Shaping a small helical binder against a lipoyl-binding domain

The surface this binder covered was a run of short strands and loops on a lipoyl-binding domain-containing protein from Planctomycetota. At one side lay an acidic stretch, in the middle a patch with exposed valine and isoleucine, and at the other side a polar turn between two strands. The binder, a 93-residue helical miniprotein, met this surface with its second and third helices. Nothing here was measured in an experiment, and all structures and effects on binding are computational predictions.

Target sequence: MIKEIKMPDVGTTVESVILIKWLKKEGEQVKRGESICEVQTDKANVEIESIASGVLLKQIVAEDSEISVGTIIAYIGEPGESIPK

Starting binder: SERARRELLEAQRRVFGEEFGGNPAAVRAFKEFERENAEALARGFARAGGDPEAIAAVKRAHMLRLKFFIFRKFPDDPEVKARIKRVHRRVLQ

Predicted structure:
Amino acid sequence: MIKEIKMPDVGTTVESVILIKWLKKEGEQVKRGESICEVQTDKANVEIESIASGVLLKQIVAEDSEISVGTIIAYIGEPGESIPK
Amino acid sequence: SERARRELLEAQRRVFGEEFGGNPAAVRAFKEFERENAEALARGFARAGGDPEAIAAVKRAHMLRLKFFIFRKFPDDPEVKARIKRVHRRVLQ
């Protein structure tokens, strides 16, 4: 089953952040609680942790891009699992 | 595209100058930001190519980075924060 990783509320007064870099590559195994990317906020850089274990199937957001809170940023699932369109 | 990038840089410099022209520390921070972010901006426009939606997204991300950079440099200055919010809004309108 595909798990959606959404950009969480990271305790800022802004509704958007910037994706600085991915810490996991597509195809890489990820455990729940591992950091998968780093984001820039108005206050600090924050690492975003995966809420699911599995393979990082898709990085939705490019590095240096704006992310709104609540936006899907990655899909986690089983190897070869189909990604929603 | 190179034209969209040039237009953004010209707009941000003009609007920043109008809002912050009497504030040398803010002007220094802005120049630092431009130096540090030139490559990221170029990469963004290269990825966007001629796609208008992608170009708009690159502009939004760049101006958000500038706003965050200024917020972090002047964390206790409400006037600077208000002015950079205006810069952000004015450039993207």

In the starting model, the binder's second helix faced the target's E63 and D64, while its third helix ran from the target's E66, across I18, to the turn spanning T41 to A44. Each trial altered the best design so far and was compared with it.

Trial 1 evaluated R65Y, in the third helix, and the result was a predicted looser binder. The arginine had rested against the target's I18 and donated a hydrogen bond to the backbone of D64. With tyrosine, the binder could not be placed reliably on the target. A rigid, neutral ring probably could not do both jobs of a long, flexible chain with a charged tip.

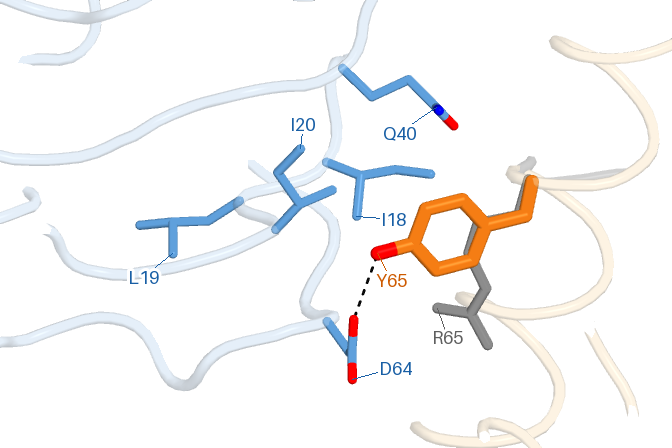
R65Y near the target's I18, Q40 and D64, with the old side chain in gray, the new one in orange and target residues in blue. Throughout, dashed lines are the polar contacts of just the one model drawn; a bond that most other predictions lack is treated as absent in the text.

If F68K were made, as in trial 2, binding would probably be compromised. The binder's F68, also in the third helix, had lain against the target's V14, Q40, T41 and D42. The lysine variant had no dependable binding position. A positive charge near D42 might seem attractive, but it apparently did not make up for the broad, nonpolar face of the ring.

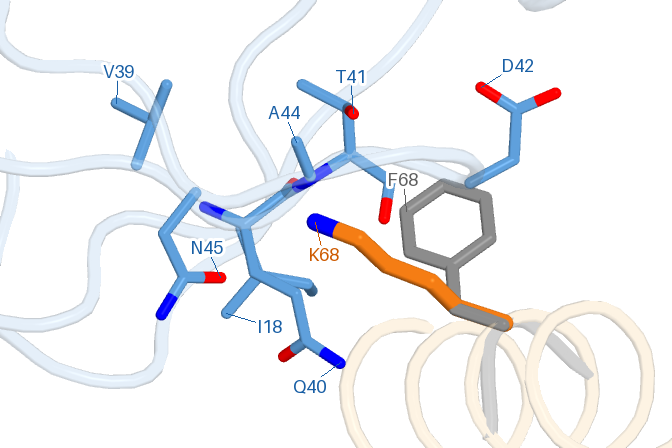
F68K laid onto the earlier design's pose, with the target's I18, Q40, T41 and D42.

The complex bearing L64R and F68Y, in trial 3, was likely far looser than with the starting design. The binder's L64 had been nestled against the target's S16, I18 and E66, a turn of helix from F68. The pair added a charge and a hydroxyl to the nonpolar middle of the binding face, and the modelled placement became uncertain. Neither substitution could be blamed alone.

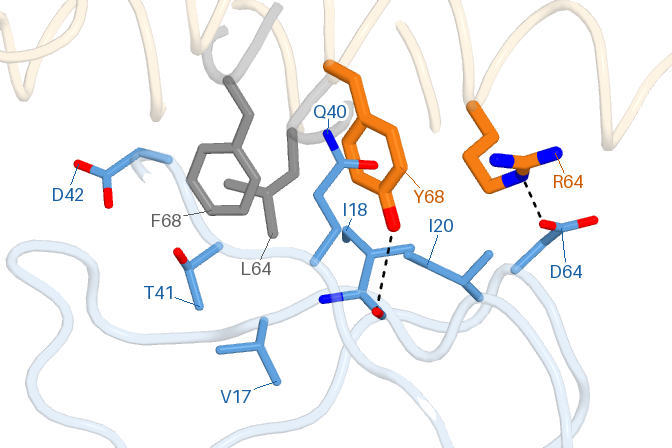
L64R and F68Y near the target's V17, I18, Q40, T41 and D42.

With F68S, in trial 4, the binder likely ranked far below the starting design. Serine is much too short to span the target surface from V14 to D42 as phenylalanine had, and no trustworthy arrangement emerged. Lost surface coverage was the plausible cause.

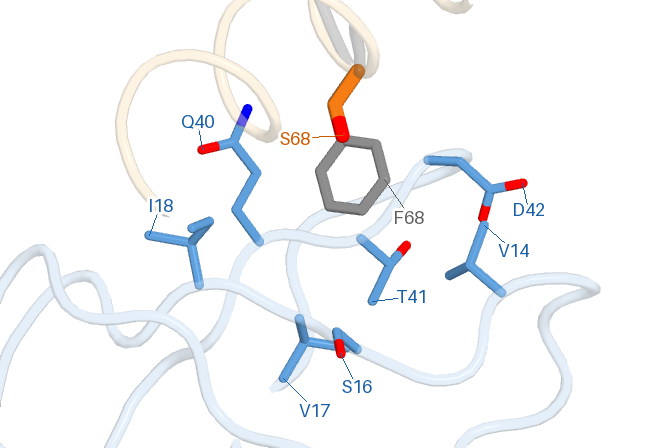
F68S laid onto the earlier design's pose, with the target's V14, Q40, T41 and D42.

Trial 5 tested L64M and gave a binder predicted to hold the target more loosely. Methionine is nonpolar too, but longer and more flexible than leucine, and the model no longer settled on a clear complex. The spot beside the target's S16 and I18 seemed to favor leucine's compact, branched shape.

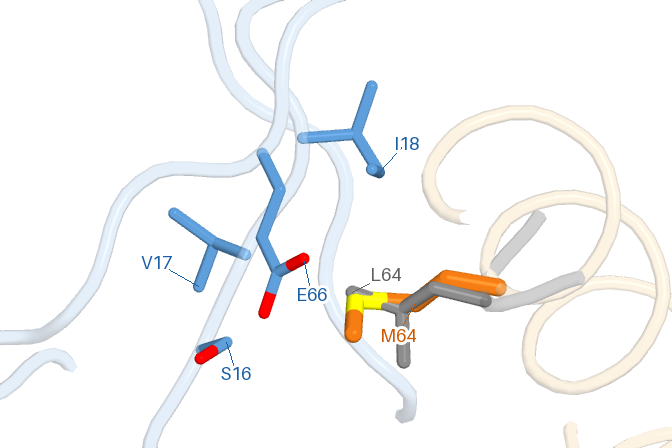
L64M beside the target's S16, V17, I18 and E66.

Making R60M, in trial 6, would probably weaken binding greatly. The binder's R60, early in the third helix, had formed a salt bridge with the target's E66. Methionine kept a long side chain but removed the charge, and the binder's position became unreliable. That suggested a need for positive charge at this acidic edge.

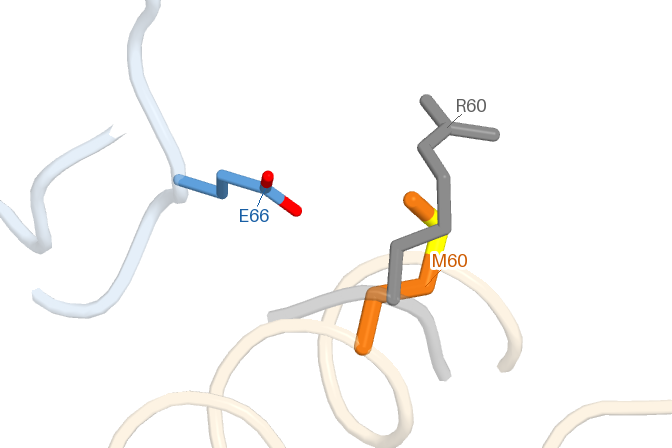
R60M near the target's E66.

In trial 7, the complex with A40R was likely tighter than the starting one. The alanine, in the binder's second helix, had simply touched the target's D64. Arginine kept that contact and added a salt bridge to the same aspartate, which was already paired with the binder's R43. The new charge pairing apparently outweighed the loss of a hydrogen bond from the binder's R47 to the backbone of the target's E63. A40R was carried forward.

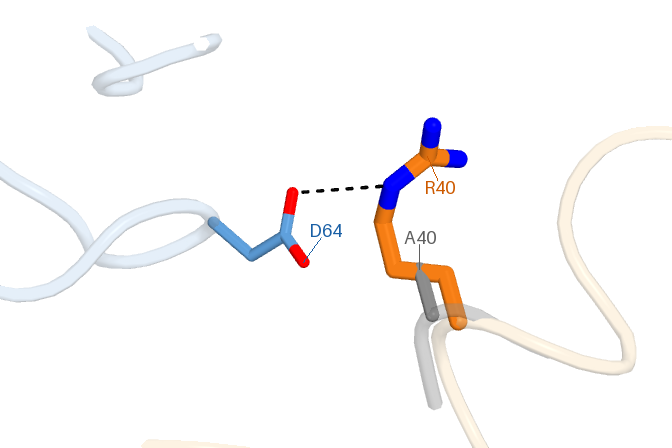
A40R next to the target's D64.

With G44M and L92I, in trial 8, the binder likely ranked alongside the best design so far. In the second helix, methionine reached the target's D64, where glycine had made no lasting contact. Position 92, in the fourth helix, had no regular contact with the target before or after. The binder's R65 traded its contact with the target's I18 for a hydrogen bond to Q40 and a salt bridge with D64, while the binder's F68 picked up I18. This reshuffling brought no clear predicted gain, and neither substitution was kept.

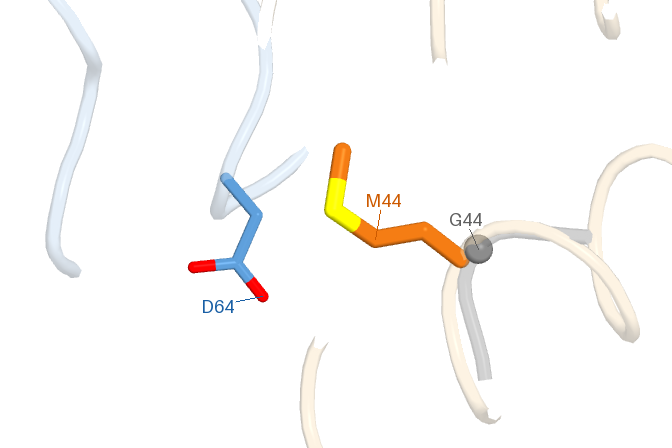
G44M beside the target's D64.

Trial 9 evaluated R72Q, and the resulting binder was predicted to be tighter. Late in the third helix, the arginine had been touching the target's A44 and hydrogen bonding to N45. Glutamine did both, and also lay against the target's K43 and hydrogen bonded to the backbone of T41. A shorter, neutral amide plausibly fitted this turn better, especially beside a lysine. The gain came even though the binder's R60 lost its salt bridge to the target's E66 and the binder's L64 left S16, so that bridge was not present in every favorable model. R72Q joined A40R.

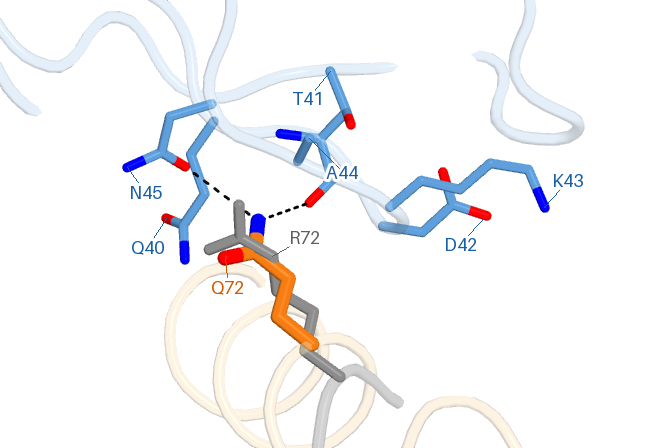
R72Q at the target's T41, K43, A44 and N45.

If A61V were added, as in trial 10, binding would probably be about the same. This third-helix alanine had only grazed the target's I18, D64 and E66, whereas valine pressed against D64. The binder's R65 swapped its hydrogen bond to the backbone of D64 for a salt bridge, its R43 lost a salt bridge to that residue, and its F68 gained the target's I18. Gains and losses seemed to cancel, and alanine stayed.

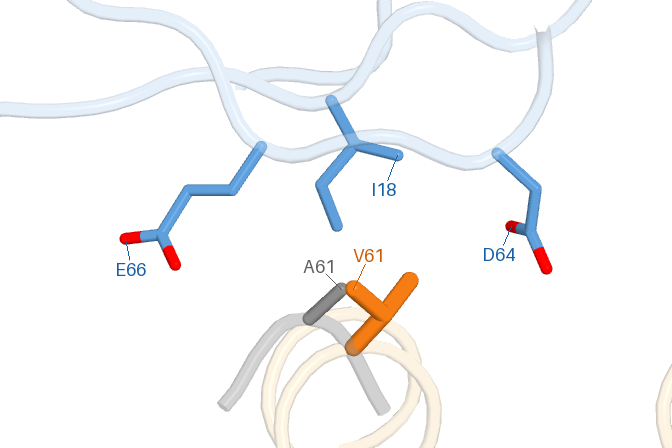
A61V near the target's I18, D64 and E66.

The complex carrying F68Q, in trial 11, was likely much looser than with the best design so far. Glutamine reaches further than serine, but offers a polar amide where the ring had covered the target's V14 and the stretch from Q40 to D42. The model gave no convincing placement, suggesting that reach could not substitute for a flat, nonpolar surface.

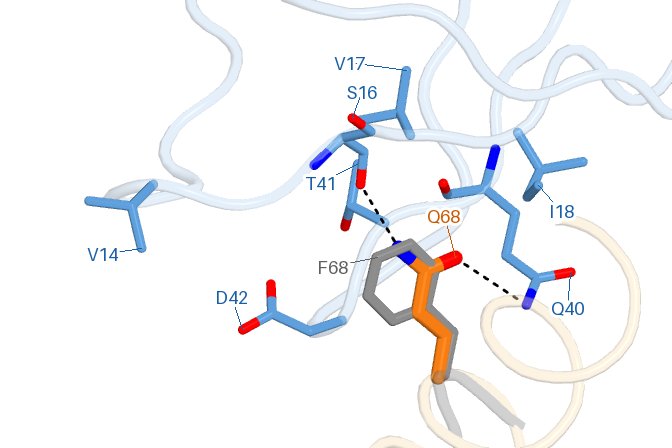
F68Q among the target's V14, Q40, T41 and D42.

With R40E, in trial 12, the binder likely ranked far below the best design so far. The substitution replaced the arginine that paired with the target's D64 with a negative charge, and the binding position became uncertain. Repulsion was the natural inference, and it fitted the earlier result in which arginine bettered alanine.

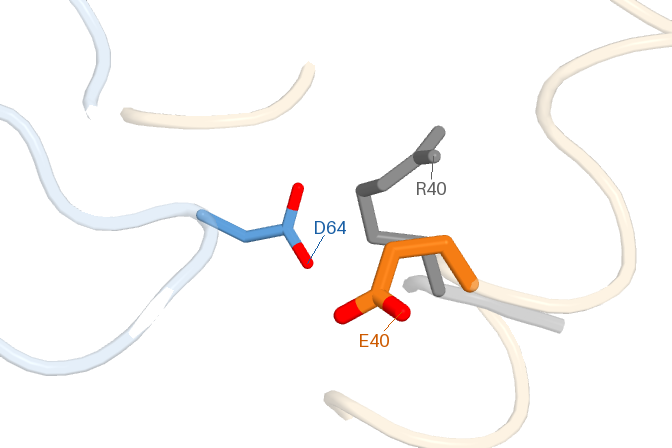
R40E next to the target's D64.

Trial 13 combined R47Q and A61F, giving a binder predicted to be far looser. Both original residues had made only glancing contact, the binder's R47 with the target's E63 and D64, and its A61 with I18, D64 and E66. The variant could not be positioned with confidence. Phenylalanine may have crowded a space that tolerated valine, or the lost charge may have mattered near the acidic stretch, but the trial could not separate these possibilities.

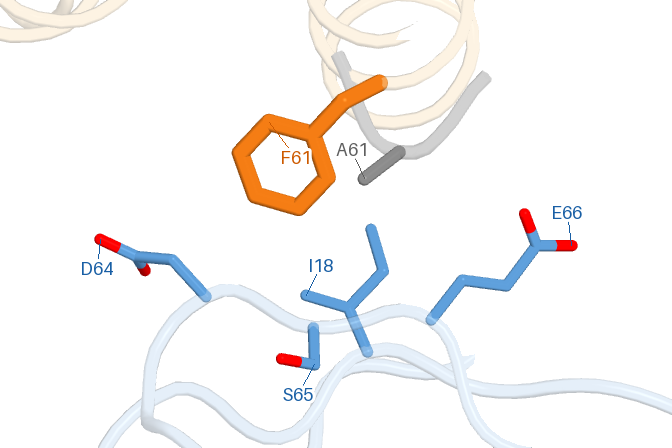
A61F near the target's I18, D64, S65 and E66.

Making R65H, in trial 14, would probably compromise binding. Histidine leaned on the target's Q40, giving up the arginine's contact with I18 and its hydrogen bond to the backbone of D64. The binder's R43 also lost its salt bridge with D64. Like tyrosine, this ring appeared to be a poor stand-in for arginine's reach and charge.

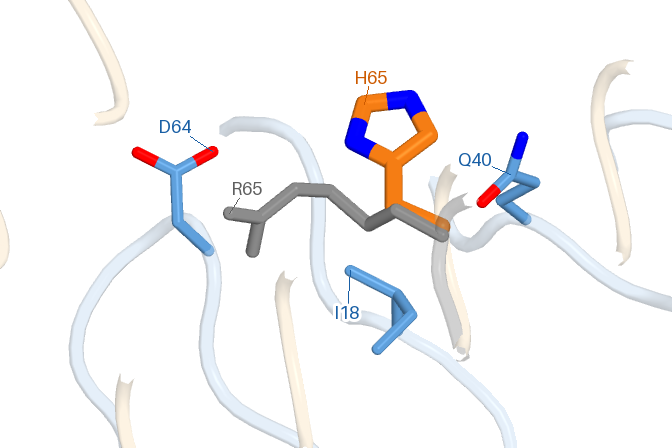
R65H near the target's I18, Q40 and D64.

In trial 15, the complex bearing R5E and F71L was likely tighter than with the best design so far. Position 5, in the first helix, made no persistent target contact with either side chain. In the third helix, F71 had rested on the target's D42, which leucine only brushed. Elsewhere, the binder's R60 regained its salt bridge with E66, its L64 returned to S16, and its F68 gained I18. The smaller residue may have let the helix seat better, but the direct contacts did not explain the gain, and neither substitution was tested alone. Both were carried forward.

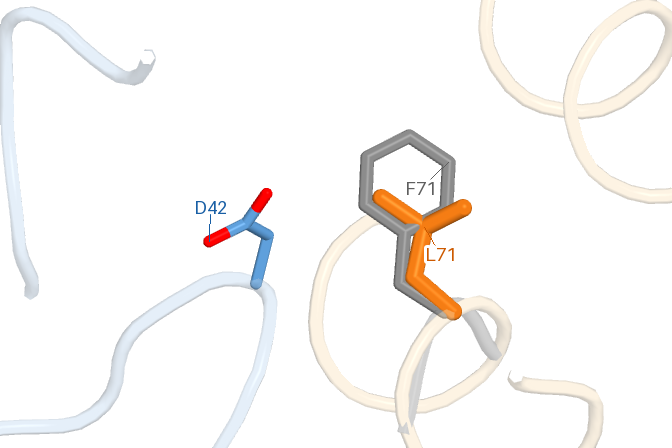
F71L beside the target's D42.

With F68N, in trial 16, the binder likely ranked far below the best design so far. Asparagine still touched the target's Q40, T41 and D42, but lost V14, V17 and I18, all of which phenylalanine had covered by then. The binder's R60 also lost its salt bridge, and neither a new backbone hydrogen bond between its R65 and the target's Q40 nor closer contact between its L71 and D42 made up the difference. This pointed to nonpolar coverage as the ring's main contribution.

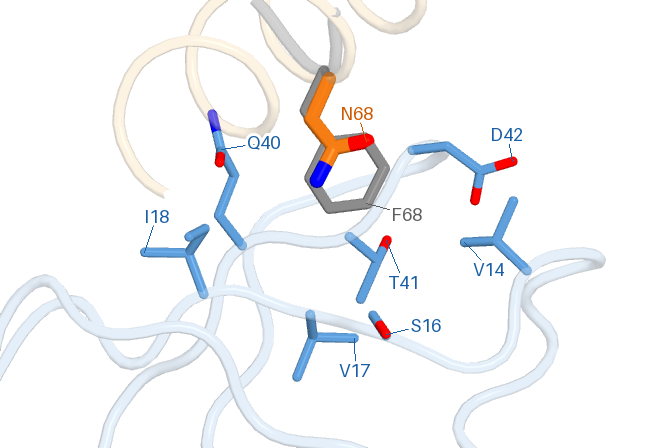
F68N among the target's V14, V17, I18, Q40, T41 and D42.

Trial 17 evaluated R60Q with L71Q, and the result was a far looser predicted binder. The pair removed the charge facing the target's E66 and put a polar amide in place of the leucine skimming D42, leaving no reliable model of the complex. This agreed with the R60M result, although L71Q may have contributed.

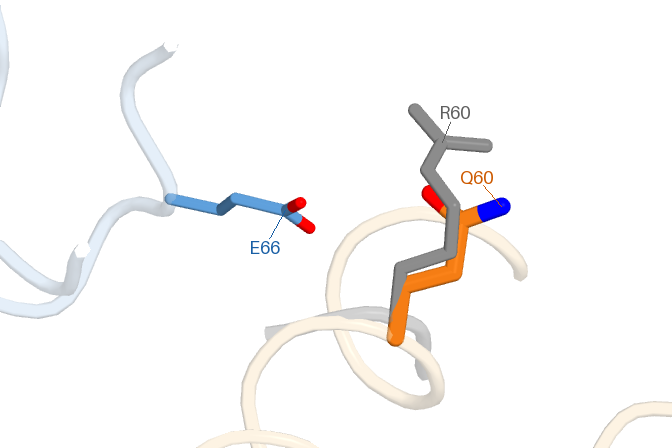
R60Q near the target's E66.

The best design overall came from trial 15 and carried R5E, A40R, F71L and R72Q. It was predicted to bind far better than the starting design, with a confidently modelled interface.

Final binder: SERAERELLEAQRRVFGEEFGGNPAAVRAFKEFERENAERLARGFARAGGDPEAIAAVKRAHMLRLKFFILQKFPDDPEVKARIKRVHRRVLQ

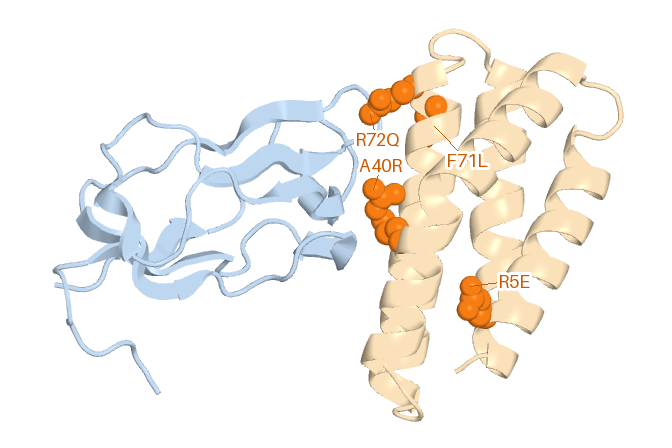
The final complex, with the target in pale blue, the binder in pale orange and the side chains that differ from the start as orange spheres.

For this target, the predictions favored a nonpolar center with well-matched polar edges. At the center, they favored phenylalanine at binder position 68, covering the target's V14, V17 and I18, and leucine at 64, against S16 and I18. On the acidic side, they favored arginines: binder positions 40 and 43 paired with the target's D64, position 60 with E66, and position 65 linked I18 to the backbone of D64. At the target's turn from T41 to N45, they favored a neutral, hydrogen-bonding glutamine at binder position 72.

The predictions argued against small, polar or charged replacements at binder position 68, methionine at 64, rings at 65, a negative charge at 40 and removal of the positive charge at 60. Extra nonpolar bulk against the target's D64 brought no predicted benefit.